Mutating a nanobody against a putative bacterial pterin-4-alpha-carbinolamine dehydratase

Target dehydratase: MDQDLQHAHCVPCEGGVAPLDAERVGLLLRSLSQWQVAGQAIRREFRFKNFYETMAFVNAVAWISHREDHHPDLELGYNRCVVHYSTHAIGGLSENDFICAARVDALLT

Starting nanobody: QLQLVESGGGLVQAGGSMRLSCAASRNVDFFYMGWHRQAPGKQRELVAKILLKLKDYADSVKGRFTISRDNTKNTVYLQMNSLKVEDTAVYYCAAQLLPDMRTYWGQGTQVTVSS

Structure prediction before any mutation:
Amino acid sequence: MDQDLQHAHCVPCEGGVAPLDAERVGLLLRSLSQWQVAGQAIRREFRFKNFYETMAFVNAVAWISHREDHHPDLELGYNRCVVHYSTHAIGGLSENDFICAARVDALLT
Amino acid sequence: QLQLVESGGGLVQAGGSMRLSCAASRNVDFFYMGWHRQAPGKQRELVAKILLKLKDYADSVKGRFTISRDNTKNTVYLQMNSLKVEDTAVYYCAAQLLPDMRTYWGQGTQVTVSS
């Protein structure tokens, strides 16, 4: 499960598809223990030594976003970045959110 | 300042393998690191790049070349397998802390693939 998420690829998520239900979200979060549900999104805070490390991480997240055509919202400080994933087209969470979260986690392991 | 020193180039037969090394004079854990090459009469082109654990390759080398890094040695590698005559070029290591900032370049190492 965990290994599968970080190697999976996002697929287009068209409107009219229902967001994942709580049971499916809970299952996917088993492998993403540092991510939390926040409203219609999942989020995780990442911390770094300085602004340069923070921005290198942000650029790697941007690289993932470009490859997967699925983009987070970010909150940035000089030594921290909070990554938020949601699927706006469906007003909630899709498997893409969890795939991208897993890929982001893999940047630092 | 950051200095980069490439090594491992030379002559190899087509179908062979070669590993290039790029030793950095300081910690480069959060740098964009990359390998570029310049064949005679051609412009320098990106071959492979790495940022943290994320890697990407030029289409012409996918499946044959692997970029990697050993952060304990401040060293980046390019493993080149199934070499073709078309891979003949001077290979340069590059380091960049952020995109569009100063790029640090090594002196280059010649790779020649004979048929």

The site is mostly helical, spanning target F48 to R67 and A106 to T109. The binder's CDR1 reaches target A56 and W63, CDR2 lies around W63, R67 and L107, and CDR3 meets Y52, M55 and N59. Numbering is sequential along each chain.

All structures and binding outcomes here are computed, not measured. Each mutant is made from and compared with the reference, the best design so far. Mutations are always in the binder.

1. What does Y32L+K53I do, when Y32 in CDR1 touches target W63, and K53 in CDR2 meets target L107 and hydrogen-bonds to the T109 backbone? Prediction: The mutant scores about level with the reference, which stays. L32 only grazes W63, while I53 loses the hydrogen bond and rests against target A106 and L107. New nonpolar contact may offset the losses.

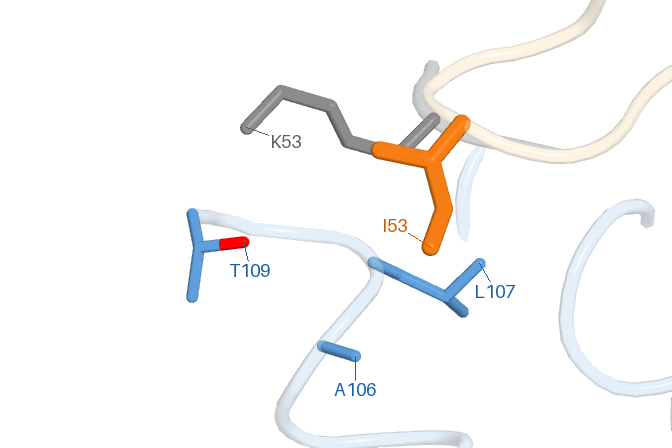
K53I beside target A106, L107 and T109, with the old side chain gray, the new one orange and target residues blue. Here and below, any dashes link polar atoms that lie close in one sampled model; the text follows the consensus of the predictions, so the two can differ.

2. D56 in CDR2 lies against target W63 and forms a salt bridge with R67. How does D56T fare? Prediction: Computed binding goes down. The model cannot place the mutant reliably. Threonine is neutral, so losing the attraction to arginine is a likely cause.

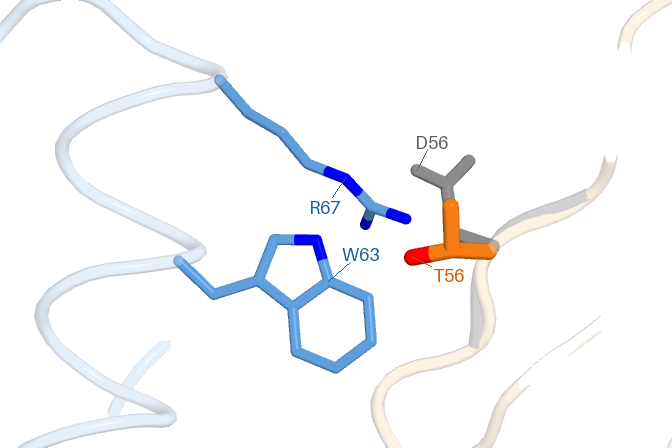
D56T overlaid on the reference pose, with target W63 and R67.

3. F30 in CDR1 contacts target E53 and A56, while L52 in CDR2 brushes target F57, A60, L107 and L108. What follows from F30V+L52P? Prediction: The pair is disfavored by the calculation. No dependable binding geometry emerges. Valine offers less surface and proline may distort the loop, so either could be responsible.

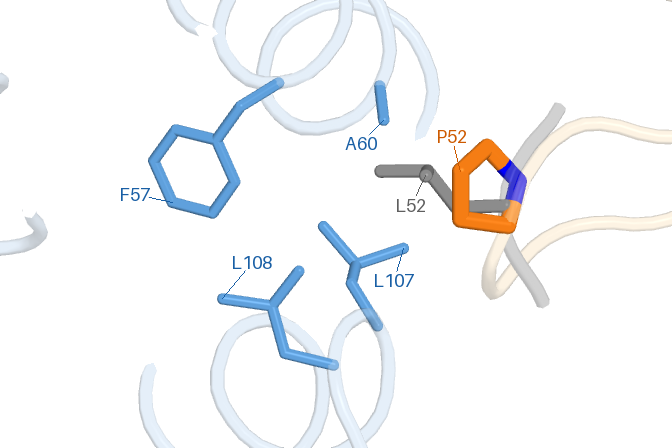
L52P overlaid on the reference pose, with target F57, A60, L107 and L108.

4. What happens with L54Y, where the CDR2 leucine sits against target W63 and R67? Prediction: This mutant is predicted to bind worse. Its placement is uncertain, but a rigid phenol ring may be too bulky for the space leucine occupies.

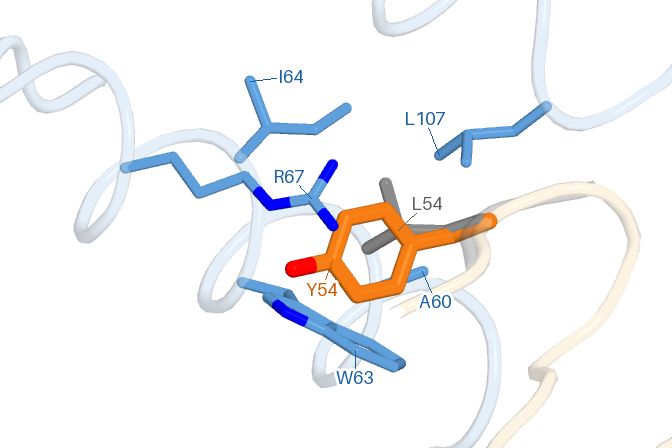
L54Y overlaid on the reference pose, with target A60, W63, I64, R67 and L107.

5. L51 in CDR2 covers target N59, A60 and W63. How does L51T compare? Prediction: It scores below the reference. The model settles on no clear arrangement. The shorter, more polar threonine probably covers the alanine and tryptophan less well.

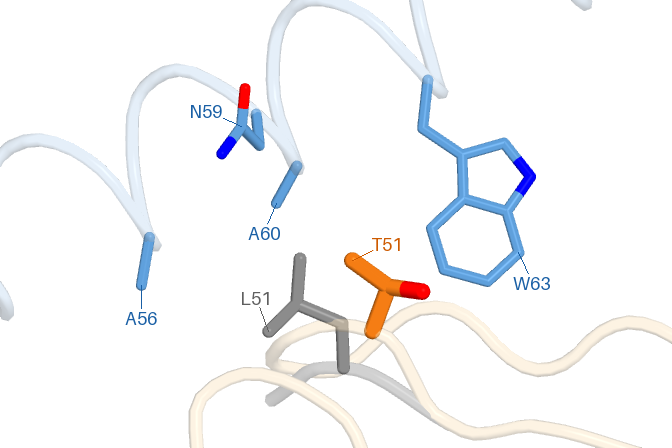
L51T overlaid on the reference pose, with target A56, N59, A60 and W63.

6. L98 in CDR3 leans on target M55. What does L98S do? Prediction: Computed binding goes up, and this mutant becomes the reference. S98 makes no consistent contact, and binder P99 leaves target N59, which now hydrogen-bonds to binder Y32. A small polar residue may let the loops settle more favorably, outweighing the lost hydrophobic contact.

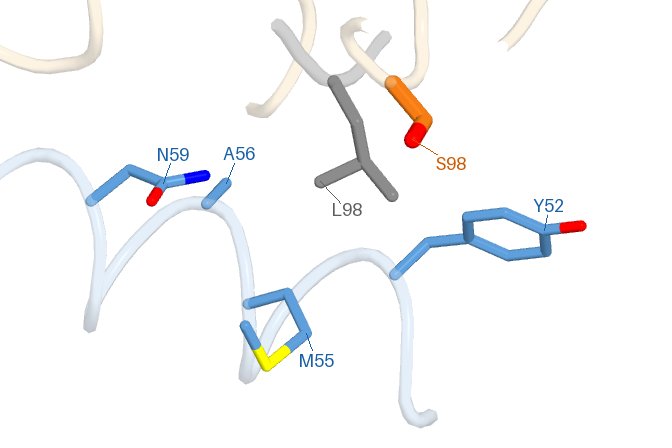
L98S with target Y52, M55, A56 and N59.

7. Binder F30 now touches target F48 as well as E53 and A56. What is the effect of F30H? Prediction: The mutant is far less likely to bind, by the model. It has no trustworthy docked position. Histidine keeps a ring but is smaller and more polar, which probably suits F48 and A56 poorly.

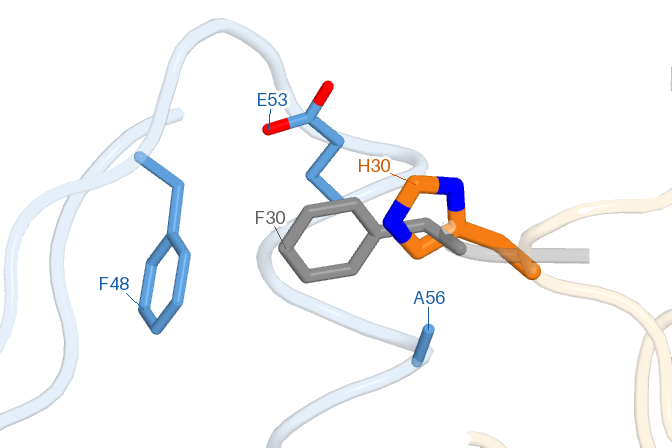
F30H with target F48, E53 and A56.

8. In this reference, binder D56 contacts target W63. How does D56I fare? Prediction: It is predicted to bind worse. I56 still meets W63. Binder Y32 gains contact with W63 and binder L51 with target A56, while binder L54 loses target I64. Negative charge near target R67 may help even without a steady salt bridge.

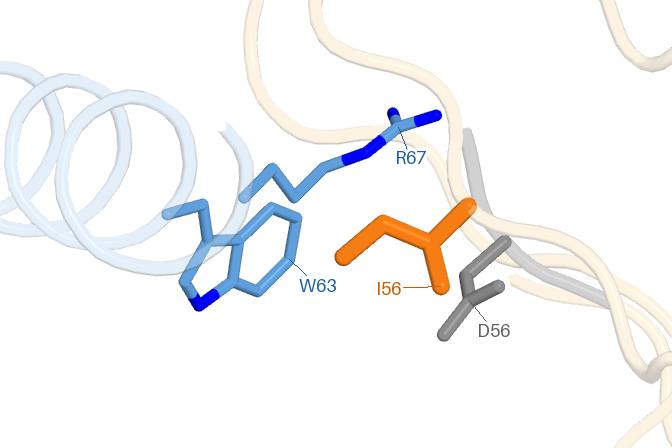
D56I with target W63 and R67.

9. What comes of L97V, which shortens a CDR3 side chain resting on target Y52? Prediction: The calculation favors it, so L97V joins L98S in the reference. V97 touches the same tyrosine, and the contacts do not explain the gain.

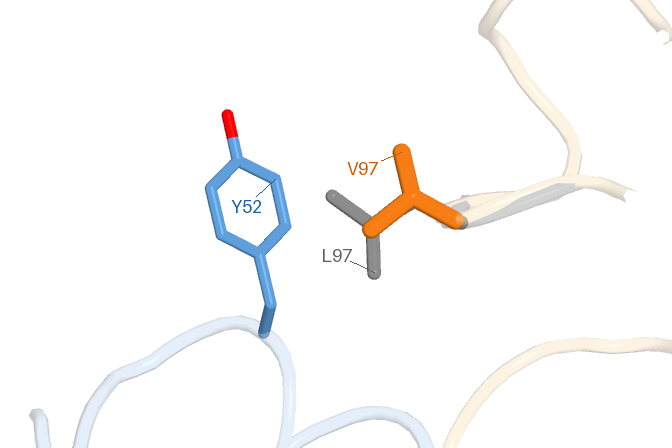
L97V with target Y52.

10. How does F30L compare, replacing the ring that meets target F48, E53 and A56? Prediction: Computed binding goes down sharply. The model finds no convincing complex. Leucine is hydrophobic too, so the size and flat shape of phenylalanine appear to matter.

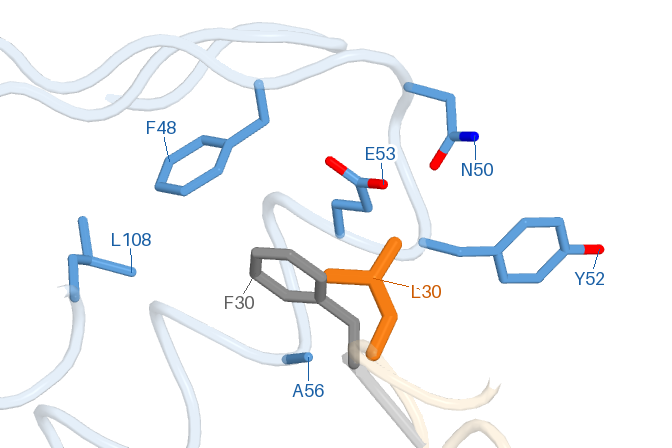
F30L overlaid on the reference pose, with target residues including F48, E53 and A56.

11. In CDR2, L54 now contacts target A60, W63, I64 and L107, and the K55 backbone hydrogen-bonds to target R67. What does L54I+K55W do? Prediction: It scores above the reference, and both mutations carry forward. I54 adds R67 to the leucine's contacts, and W55 keeps the backbone bond. Binder Y32 and L51 gain target A56, and binder S98 reaches target Y52. The interface may seat more snugly, though neither mutation can be credited alone.

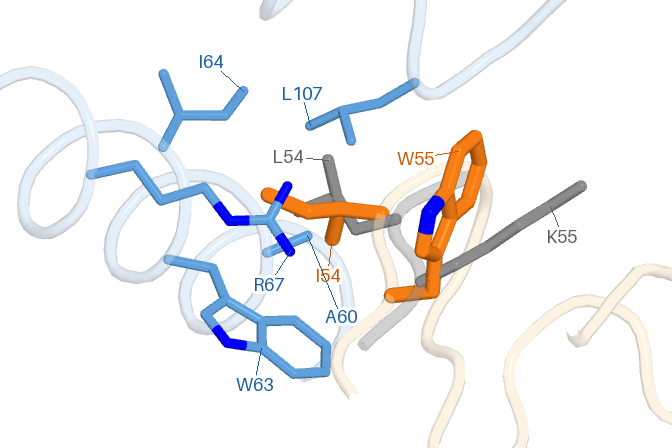
L54I+K55W with target A60, W63, I64, R67 and L107.

12. Binder Y32 touches target A56 and hydrogen-bonds to N59, while Q96 in CDR3 has no regular partner. What about Y32F+Q96D? Prediction: The pair is less likely to bind, by the model. F32 contacts target N59 and W63 without the hydrogen bond, and D96 remains unengaged. Binder P99 replaces M101 against target Y52. The missing hydroxyl is a plausible cause, but the new charge could contribute.

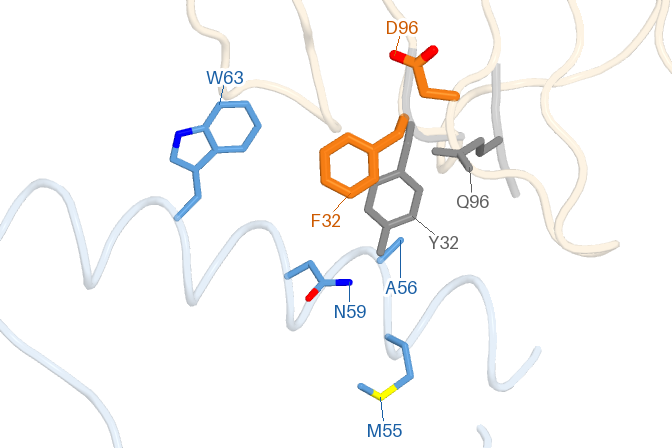
Y32F+Q96D with target M55, A56, N59 and W63.

13. What follows from F30H+Y32I, when F30 meets target F48, E53, A56 and L108, and Y32 meets target A56 and N59? Prediction: Computed binding goes down. H30 contacts target Y52, E53 and A56, while I32 has no steady partner. Binder F31 and P99 gain contacts as L51, L52 and S98 lose some. Leaving F48 and L108 and losing the N59 hydrogen bond may both hurt.

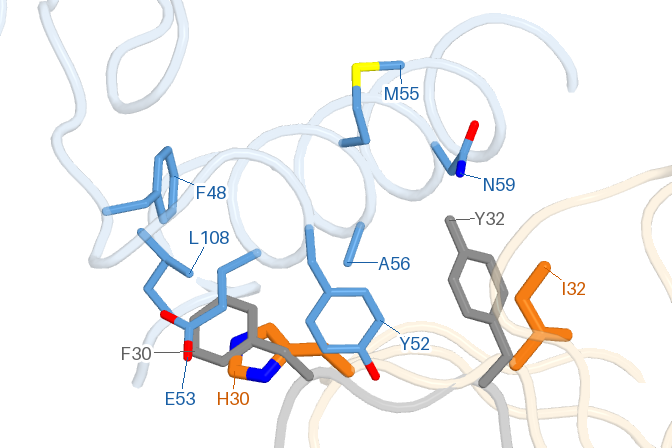
F30H+Y32I with target residues including F48, Y52, A56, N59 and L108.

14. Binder L52 now nestles against target F57 and L107. How does its isomer fare in L52I? Prediction: The mutant scores far below the reference. I52 keeps both partners, but binder F30 loses target L108 and binder Y32 loses target A56. Branching closer to the backbone may shift the binder enough to loosen CDR1.

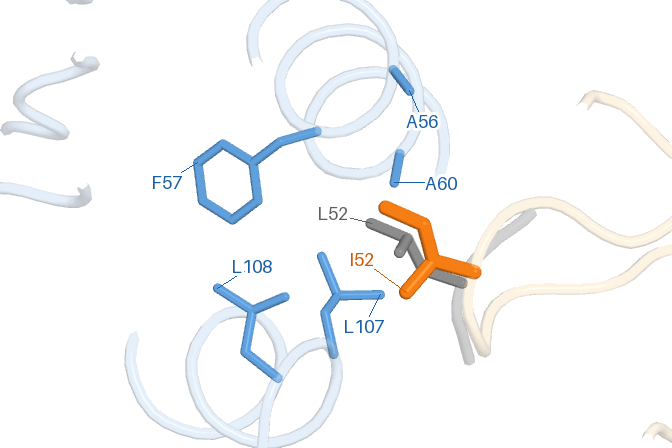
L52I with target A56, F57, A60, L107 and L108.

15. What does D56Q do to the aspartate's contact with target W63, and to the design? Prediction: The mutant is predicted to bind worse. Q56 only skims W63. Threonine, isoleucine and glutamine all fall short here, suggesting that the negative charge matters more than polarity alone.

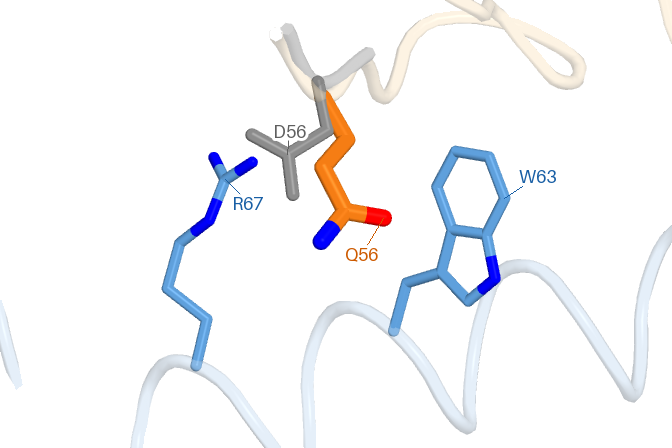
D56Q with target W63 and R67.

16. Binder F30 contacts target F48, E53, A56 and L108, and binder S98 contacts target Y52. How does F30H+S98L compare? Prediction: It is strongly disfavored by the calculation. Its position on the target is unresolved. Both mutations probably contribute, since histidine at 30 and leucine at 98 each did worse in single comparisons.

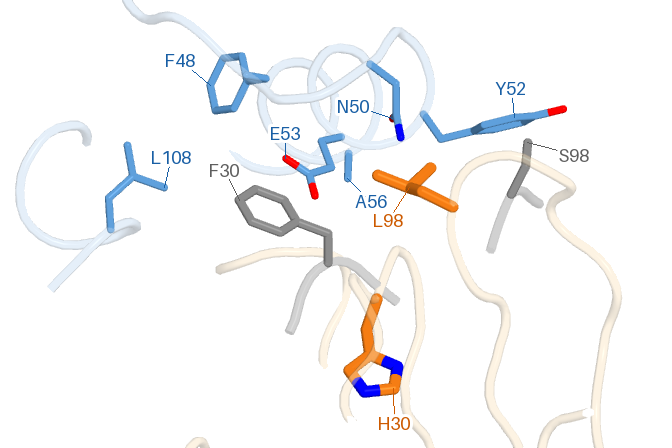
F30H+S98L overlaid on the reference pose, with target residues including F48, Y52, E53 and A56.

17. What happens with F30Y+L52Y, where F30 sits by target F48 and L108, and L52 by target F57 and L107? Prediction: The pair is predicted to bind far worse. No reliable complex is obtained. Both mutations bring bulk and a hydroxyl into largely nonpolar surroundings, and either may be at fault.

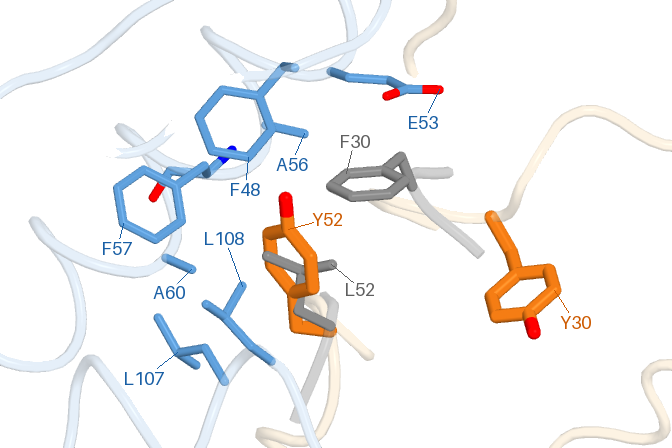
F30Y+L52Y with target F48, E53, A56, F57, A60, L107 and L108.

18. Binder L52 touches target F57 and L107, and M101 in CDR3 touches target Y52. What does L52F+M101A do? Prediction: Computed binding goes down steeply. F52 adds target A56, A60 and L108, while A101 disengages. Binder F30, Y32 and D56 lose target L108, A56 and W63, respectively. The ring may gain contacts by displacing its neighbors, although the lost methionine could also matter.

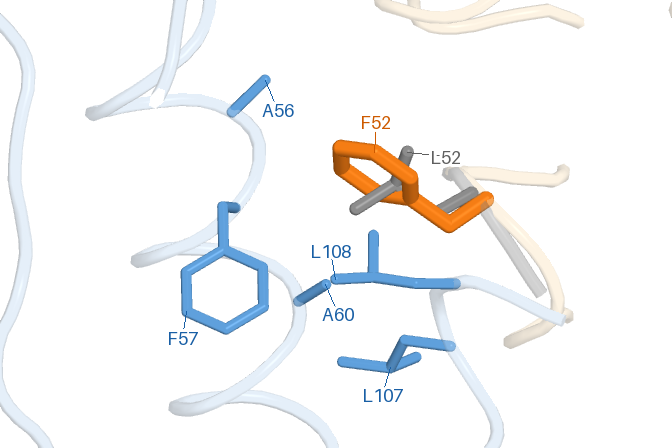
L52F with target A56, F57, A60, L107 and L108.

19. How does Y32R fare, replacing the tyrosine that contacts target A56 and hydrogen-bonds to N59? Prediction: The mutant is much less likely to bind, by the model. R32 lies against target W63 instead, and binder F30, L51 and S98 lose target L108, A56 and Y52, respectively. A flexible, charged chain apparently cannot stand in for the ring and hydroxyl.

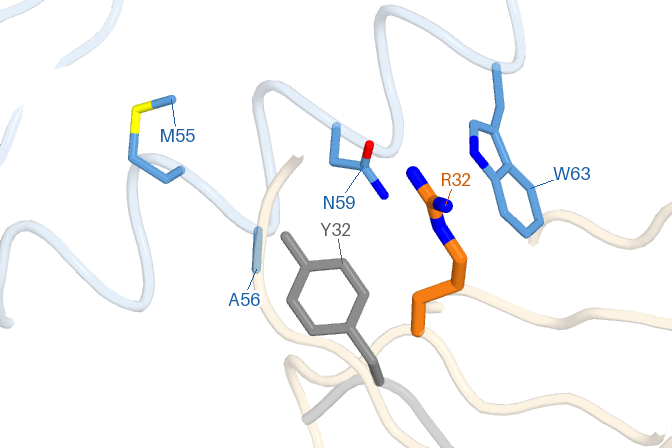
Y32R with target M55, A56, N59 and W63.

The best design overall carries L54I+K55W+L97V+S98 in place of L98, that is, the mutations kept from mutants 6, 9 and 11. It is predicted to bind far better than the start, with moderate confidence in the modelled interface.

Final nanobody: QLQLVESGGGLVQAGGSMRLSCAASRNVDFFYMGWHRQAPGKQRELVAKILLKIWDYADSVKGRFTISRDNTKNTVYLQMNSLKVEDTAVYYCAAQVSPDMRTYWGQGTQVTVSS

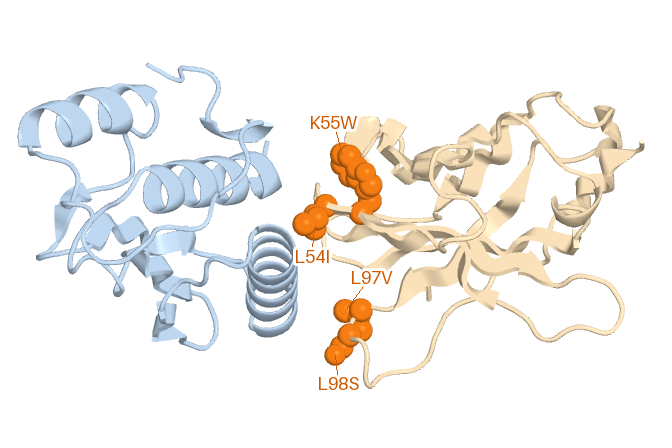
The final complex, with the target pale blue, the binder pale orange and side chains that differ from the start as orange spheres.

Against this target, the predictions favor a closely fitted hydrophobic core with a few polar anchors. In CDR1, that means phenylalanine at 30, against target F48, A56 and L108, and tyrosine at 32, hydrogen-bonded to target N59. In CDR2, they favor aliphatic L51, L52 and I54 across target F57, A60, W63, I64 and L107, with aspartate at 56. Binder K49 also contacts W63, while binder K53 and the W55 backbone hydrogen-bond to target T109 and R67, respectively. In CDR3, the smaller V97 and S98 are preferred to leucines, and they join M101 at target Y52.

The calculations argue against replacing binder F30, even with similar residues, and against enlarging or rebranching L52. They also disfavor threonine at 51, tyrosine at 54, arginine at 32 and neutral residues at 56.